# An antibody Fv against a thioredoxin domain-containing protein

The binder covers a patch of loops and helix ends on a thioredoxin domain-containing protein. This surface offers a tryptophan and a proline beside a cysteine pair, an arginine leading into exposed backbone, and a threonine and histidine at the start of a helix.

Target: MKKMTLLSANWCGPCGVIKENIVRNEYEVEVIDIDKDHQAAREFGIRGIPTLVVFDNDRPELITGTHNILNKMKEVSNAKTA

Starting Fv: VH: EVQLVESGGGLVQPGRSLRLSCAASGFTLDDSAIHWARQVPGKGLEWVSGIDLRIDNIEYADSVKGRFAMSRDNAKNSLYLEMNSLRTEDTALYYCAKGPGGKIYDETYAMDVWGQGTTVTVSS VL: DIQMTQSPSSLSASVGDRVTITCRASQSVYNLLSWYQQKPGKAPKLLINSANKLQSGVPPWFSGSGSGTDFTLTISSLQPEDFATYYCQQNFIGPATFGQGTKVEIK

Modelled complex:
């Protein structure tokens, strides 16, 4: 079962687009604010946001780019309901 | 201080190859997305390709996919556009341009620093 | 590919005029849209990213608005240095397509 975490910040416009998409579609995605949780950014080795982290049995996959993130969330969420 | 300088343009025959260079200064190639755009004189802008090594991403416009390839030389802080199987419709002024550095990936398609351009003419 | 259509293709205006340029995307690009200014013989200059965020050094009489498919660049009081061609560019998905341009000429 894949777990999704979005790394984001309030000053990040594209992050807002993704957060609205999560709410509208009721996706199961943890949202982390990198300004409030600096250690999360270092732990995943990210150099920017938005970044979606998808875990599949402890191996993280990093997805960047709003289009790619929207598609990945849809892909993972549809697999849960199929 | 941040600068991009294109070179390598010229006159070539259709079906031939040409390599354009984009020399960067004031930043390292690994910190930003870099793009190629082109413009036929008196016409509009066309995005050609982009590379963002922060996320291992290289993309091409459909019109050049399979014919053009981006590469880099970190020692020279330079990017290259290898243009193969050139066509007359590839004739244009070619710019390299830098996306904004920083933490917002999607803004890297925006191009805040541009070179002066190098002209490619594909003609018999 | 996402098609970007600008309107008008050209316009004539006087110094001090309010100028609006529209850009329409063939599908939603959310707020991921940039505006550029280009003067003859020069490279384009980024004015606005994310639909409405002015870049450093851009005069305050430029503004951007819109989301989804419909976007507007506004020049609230046209200055002599603002006669140029303007391009929109979607930043949502590669290829990051440009509009065909809008030429703003002196009347």
């Amino acid at each position: 079962m894949k777990k999704m975490t979005l790394l984001s910040a309030n000053w990040c416009g594209p992050c807002g687009v993704i957060k609205e998409n999560i709410v509208r579609n009721e996706y199961e995605v943890e949202v982390i604010d990198i300004d409030k949780d600096h250690q999360a950014a270092r732990e995943f080795g990210i150099r920017g946001i938005p970044t979606l982290v998808v875990f599949d049995n402890d191996r993280p996959e990093l997805i960047t780019g709003t289009h790619n993130i929207l598609n990945k969330m849809k892909e993972v969420s549809n697999a849960k309901t199929a | 201080e941040v600068q991009l300088v294109e070179s390598g343009g010229g006159l070539v025959q259709p079906g031939r190859s040409l390599r354009l260079s984009c020399a960067a200064s004031g930043f390292t190639l690994d910190d930003s997305a870099i793009h190629w755009a082109r413009q036929v004189p008196g016409k509009g802008l066309e995005w050609v390709s982009g590379i963002d090594l922060r996320i291992d991403n290289i993309e091409y416009a459909d019109s050049v996919k399979g014919r053009f390839a981006m590469s880099r030389d970190n020692a020279k802080n330079s990017l290259y556009l290898e243009m193969n199987s050139l066509r007359t419709e590839d004739t244009a002024l070619y710019y390299c341009a830098k996306g904004p550095g920083g933490k917002i990936y999607d803004e890297t398609y925006a191009m805040d620093v541009w070179g002066q351009g190098t002209t490619v003419t594909v003609s018999s | 590919d996402i098609q970007m259509t600008q309107s008008p293709s050209s316009l004539s205006a006087s110094v001090g005029d309010r100028v609006t340029i529209t850009c329409r995307a063939s599908q939603s690009v959310y707020n991921l849209l940039s505006w550029y200014q280009q003067k003859p013989g020069k490279a384009p200059k980024l004015l606005i990213n994310s639909a409405n965020k002015l870049q450093s050094g851009v005069p305050p009489w430029f503004s951007g608005s819109g989301s989804g498919t419909d976007f507007t660049l506004t020049i609230s009081s046209l200055q002599p240095e603002d006669f140029a061609t303007y391009y929109c560019q979607q930043n949502f998905i590669g290829p990051a397509t440009f509009g065909q341009g809008t030429k703003v000429e002196i009347k």

All structures are computed, and each outcome reflects a prediction about the interface, not a measured affinity. Binder residues are marked heavy or light and numbered sequentially along each chain; unmarked residues belong to the target.

Initially, CDR-H3 lies across W11, P14, I49 and T66, and heavy D31 forms a salt bridge with R47. The light chain covers P14, V17, T66, H67 and L70. This design begins as the current lead.

## The surface around T64 and T66

Round 1 combines heavy D106->T with light Y30->L. The aspartate touches P14 and G65 and hydrogen-bonds to T66, including its backbone; the tyrosine rests against V17 and L70. Predicted affinity decreases, and the starting design stays. The variant cannot be placed reliably. Threonine may fail to reproduce the aspartate's hydrogen bonds, but either replacement could be responsible.

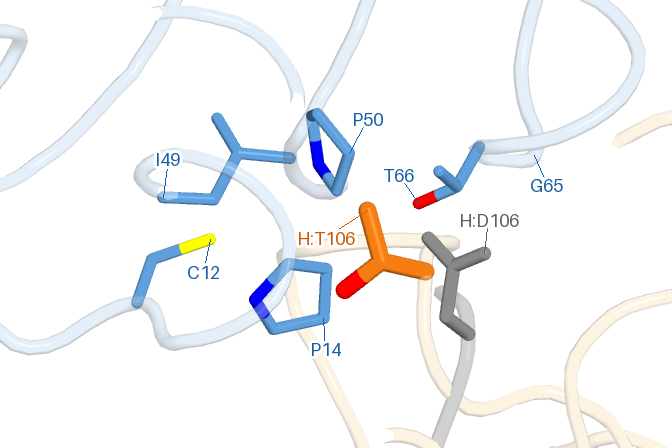
Heavy D106->T is overlaid on the earlier pose near P14, G65 and T66, with the old side chain gray, the new one orange and target residues blue. Only one of the repeated predictions is pictured each time, with dashes for its possible hydrogen bonds; the discussion ignores those that don't recur across predictions.

Round 2 makes heavy I55->M in CDR-H2, where isoleucine touches T64. Predicted affinity increases, making this the current lead. Methionine reaches R47 and G48 as well as T64, plausibly because it is longer and more flexible. The pose also shifts, which may contribute: heavy R54 meets R47, heavy I104 trades C12 and P14 for I34 and R47, and heavy K103 loses its backbone hydrogen bond to I49.

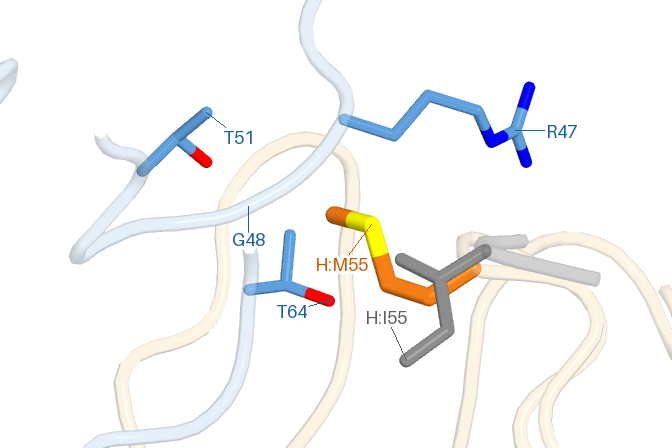
Heavy I55->M is shown with R47, G48, T51 and T64.

Round 3 tries light F92->R in CDR-L3, replacing a ring that lies against T66, H67 and L70. There is a large decrease in predicted affinity, and the replacement is dropped. No dependable pose emerges, but a flexible, charged side chain is probably a poor substitute for a flat ring on this partly nonpolar patch.

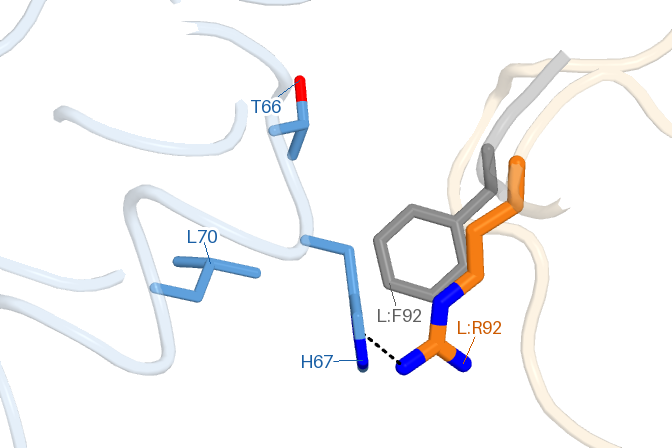
Light F92->R appears beside T66, H67 and L70.

## CDR-H3 and its neighbours

Round 4 introduces heavy T108->D at a position with no steady target contact. Predicted affinity increases sharply, and the variant becomes the current lead. The aspartate makes no steady contact either, but the pose changes. Heavy K103 regains its backbone bond to I49, heavy Y105 bonds to the G48 backbone, and heavy I104 returns to P14, leaving I34, R47 and G48. The benefit may therefore come indirectly, through how the loop sits.

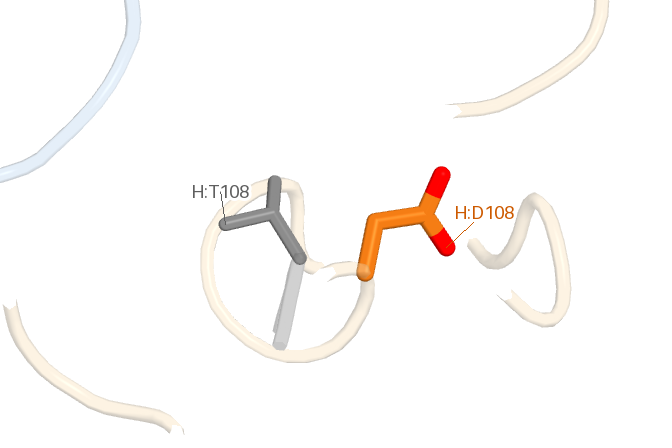
Heavy T108->D is shown with no target residue close enough to draw.

In round 5, heavy G101->E replaces a glycine that also lacks a stable target contact. Predicted affinity decreases steeply, so glycine stays. The model finds no convincing pose. Glycine permits backbone angles that other residues resist, and the loop may need that freedom.

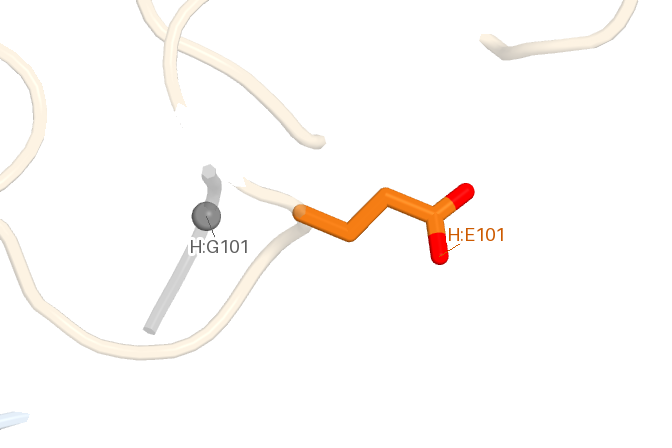
Heavy G101->E is overlaid on the earlier pose, with no target residue nearby.

Round 6 pairs heavy K103->H with light L32->V. The lysine touches W11 and shares a backbone hydrogen bond with I49, while the leucine touches P14. The pair greatly decreases predicted affinity and is discarded. Histidine preserves the lysine's contacts, valine no longer engages the target, and light F92 gains L70. The shorter, beta-branched valine may fit poorly, though its effect is not isolated.

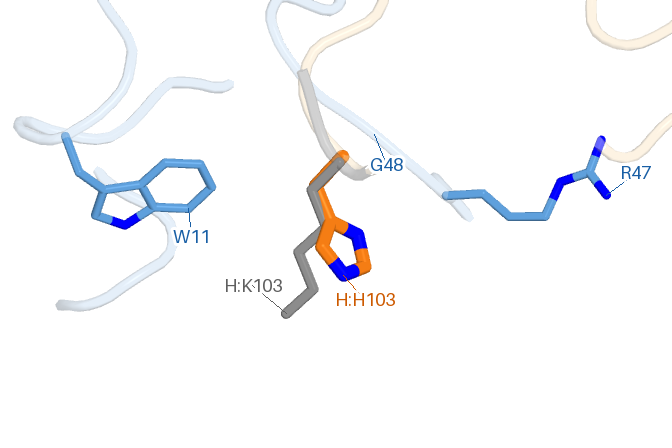
Heavy K103->H is drawn with W11, R47 and G48.

## The R47 edge and the light-chain side

Round 7 tests heavy D30->S in CDR-H1, where the residue's backbone hydrogen-bonds to R47. Predicted affinity is essentially unchanged, and the current lead stands. Serine only grazes R47, and light F92 picks up L70. The original bond appears dispensable.

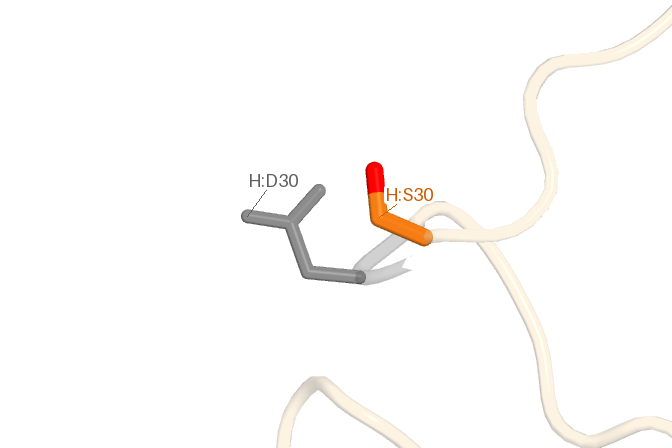
Heavy D30->S appears without any target residue in drawing range.

Round 8 joins heavy D30->Q to light F92->W. The aspartate has its backbone bond to R47, and the phenylalanine now touches P14, V17 and T66. Predicted affinity decreases markedly; neither replacement is kept. Glutamine retains the bond, while tryptophan holds V17 and T66 but loses P14 in a shifted pose. The larger ring may be hard to accommodate, although glutamine could share the blame.

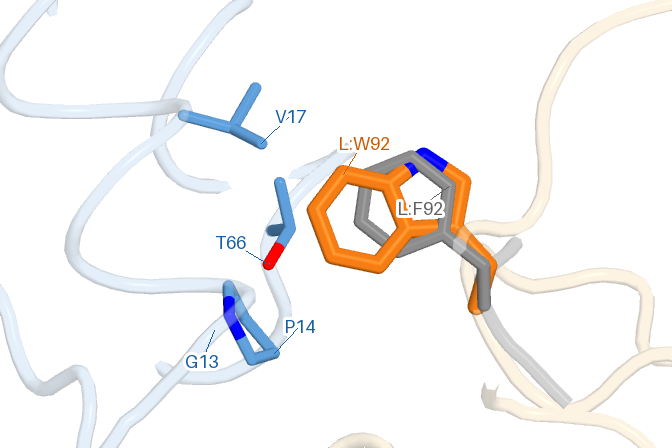
Light F92->W is shown among G13, P14, V17 and T66.

## Around P14, T66 and H67

Round 9 makes heavy D106->E, lengthening the side chain that touches P14 and hydrogen-bonds to T66. A large decrease in predicted affinity follows, and aspartate is retained. Glutamate lies against W11 as the pose shifts, and heavy E107 takes up bonds to the I49 and T66 backbones. Heavy K103 loses its I49 bond, and heavy I104 leaves W11 and P14. Since charge is conserved, the site probably depends on aspartate's exact reach.

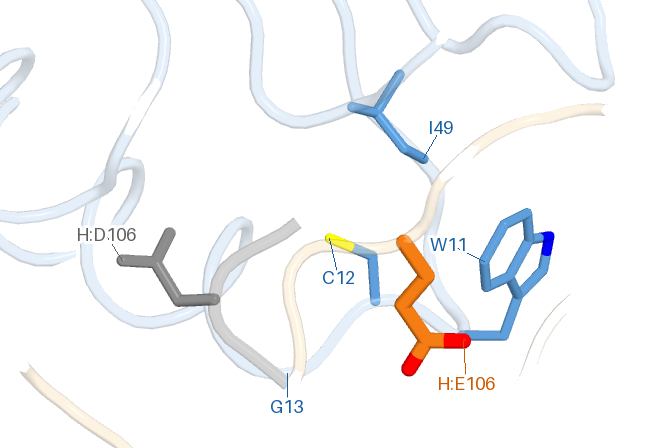
Heavy D106->E is shown near W11, C12, G13 and I49, with the old binder overlaid on the new pose.

Round 10 combines heavy D108->V and light I93->E. The aspartate has no persistent target contact, and the isoleucine touches H67. Predicted affinity decreases substantially, leaving the current lead in place. Valine likewise makes no lasting contact, while glutamate keeps H67 and adds a hydrogen bond to it. These contacts do not explain the loss; altered loop behaviour or the cost of desolvating glutamate might.

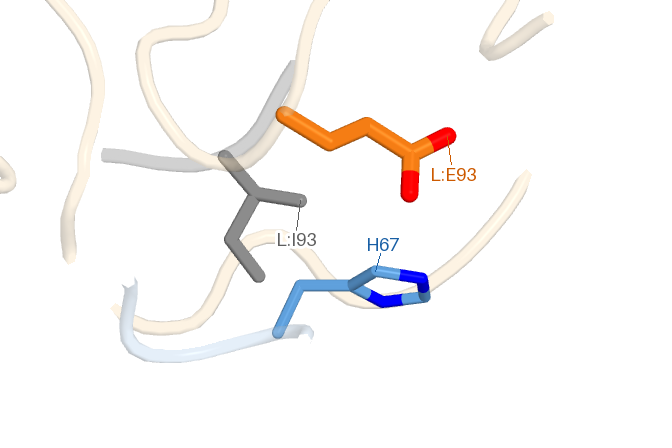
Light I93->E is drawn beside H67.

Round 11 tries light L32->T, replacing the leucine against P14. This sharply decreases predicted affinity and is not carried forward. The pose is uncertain. Threonine and the earlier valine are both short and beta-branched, suggesting that leucine's shape matters here.

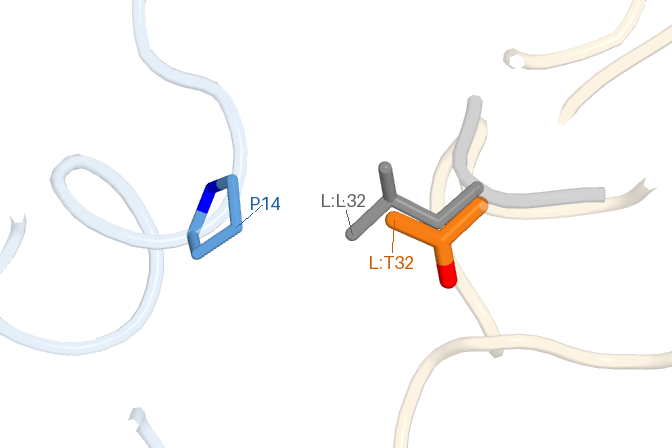
Light L32->T is overlaid on the earlier pose beside P14.

Round 12 brings together heavy D106->S and light Y30->R. The aspartate engages P14 and T66, and the tyrosine touches V17. Predicted affinity decreases greatly, and both are set aside. Without a trustworthy pose, the cause remains open: serine may be too short for the T66 bonds, or arginine may suit nonpolar V17 poorly.

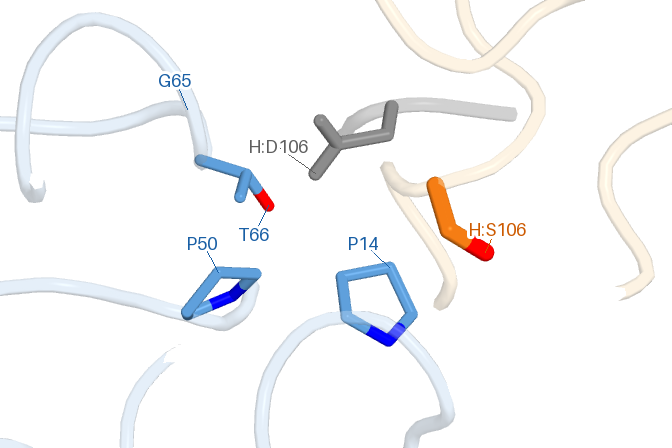
Heavy D106->S is overlaid on the earlier pose with P14, P50, G65 and T66.

## From W11 across to H67

Round 13 makes heavy R54->M and heavy K103->F. The arginine only brushes R47 and T64; the lysine touches W11 and bonds to I49 through its backbone. Predicted affinity increases, and both replacements enter the current lead. Methionine just skims T64. Phenylalanine keeps the backbone bond and fits against W11, I34, R47, G48 and I49, while heavy M55 loses T64 and light L32 loses P14. Broader nonpolar packing by the ring is a plausible cause, but neither replacement is tested alone.

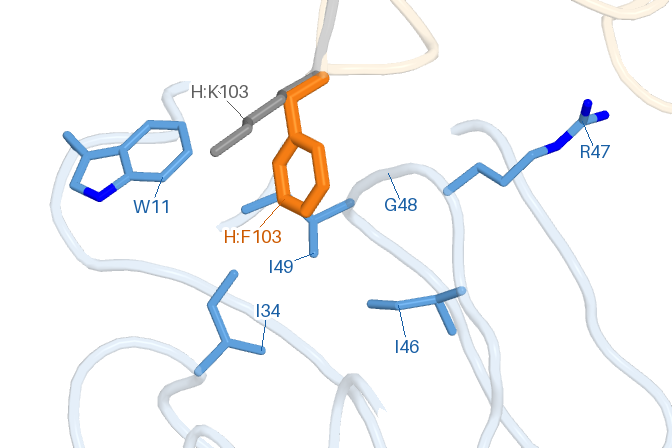
Heavy K103->F is shown with W11, I34, I46, R47, G48 and I49.

Round 14 tests light F92->Y, adding a hydroxyl to the ring that now touches T66, H67 and L70. Predicted affinity holds about level, so phenylalanine stays. Tyrosine preserves those contacts and hydrogen-bonds to H67. That bond may merely repay the cost of displacing water.

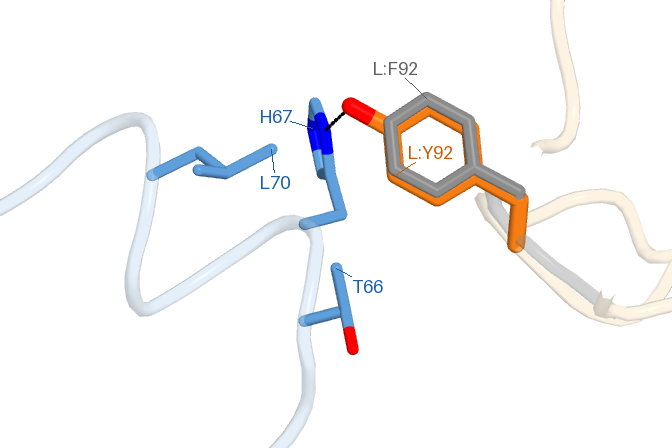
Light F92->Y appears with T66, H67 and L70.

Round 15 applies heavy G101->E to the current lead, whose glycine still has no steady target contact. Predicted affinity again decreases steeply, and the replacement is rejected. Glutamate finds no stable partner on the target, and light L32 regains P14. The contacts leave the loss unexplained, though both trials fit a need for glycine within the loop.

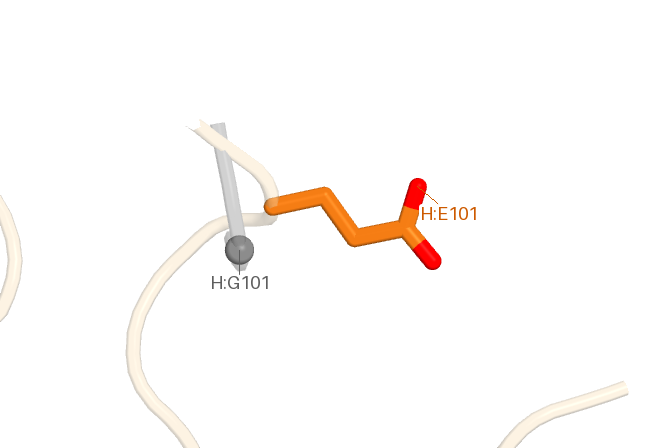
Heavy G101->E is shown with the old binder overlaid on the new pose and no target residue nearby.

## The interface as a whole

The best design comes from round 13 and carries heavy R54->M, I55->M, K103->F and T108->D. Its predicted affinity is far above the start's, and its interface is modelled with moderate confidence.

Final Fv: VH: EVQLVESGGGLVQPGRSLRLSCAASGFTLDDSAIHWARQVPGKGLEWVSGIDLMMDNIEYADSVKGRFAMSRDNAKNSLYLEMNSLRTEDTALYYCAKGPGGFIYDEDYAMDVWGQGTTVTVSS VL: DIQMTQSPSSLSASVGDRVTITCRASQSVYNLLSWYQQKPGKAPKLLINSANKLQSGVPPWFSGSGSGTDFTLTISSLQPEDFATYYCQQNFIGPATFGQGTKVEIK

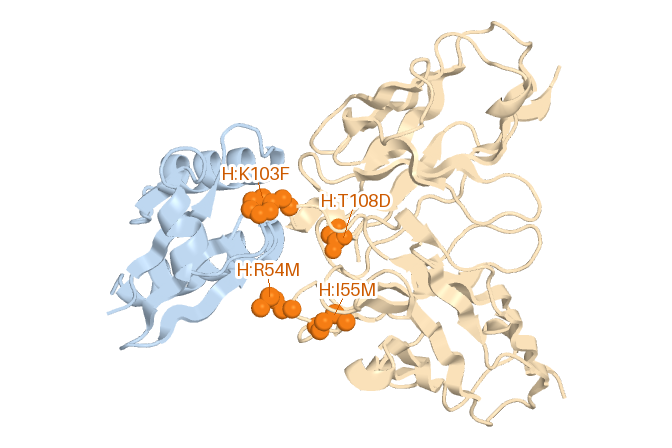
The final complex shows the target in pale blue, the binder in pale orange and the changed side chains as orange spheres.

The predictions favor a CDR-H3 that pairs with the I49 backbone through heavy positions 103 and 105, sets nonpolar heavy I104 against W11 and P14, and presents aspartate at heavy 106 to T66. They favor phenylalanine at heavy 103 together with methionine at heavy 54. Methionine at heavy 55 helps when introduced, although its contacts do not persist. Glycine at heavy 101 and aspartate at heavy 108 appear to support the loop indirectly. Heavy D31 supplies the salt bridge to R47 but, like heavy I104 and Y105, is never varied.

On the light chain, the predictions favor leucine at light 32 and phenylalanine or tyrosine at light 92. Light Y30 and I93 are sensible to keep, though the evidence comes only from paired replacements. The results argue against resizing heavy D106, shortening light L32, or placing glutamate at heavy 101 or arginine at light 92, and an added hydrogen bond to H67 does not by itself raise predicted affinity.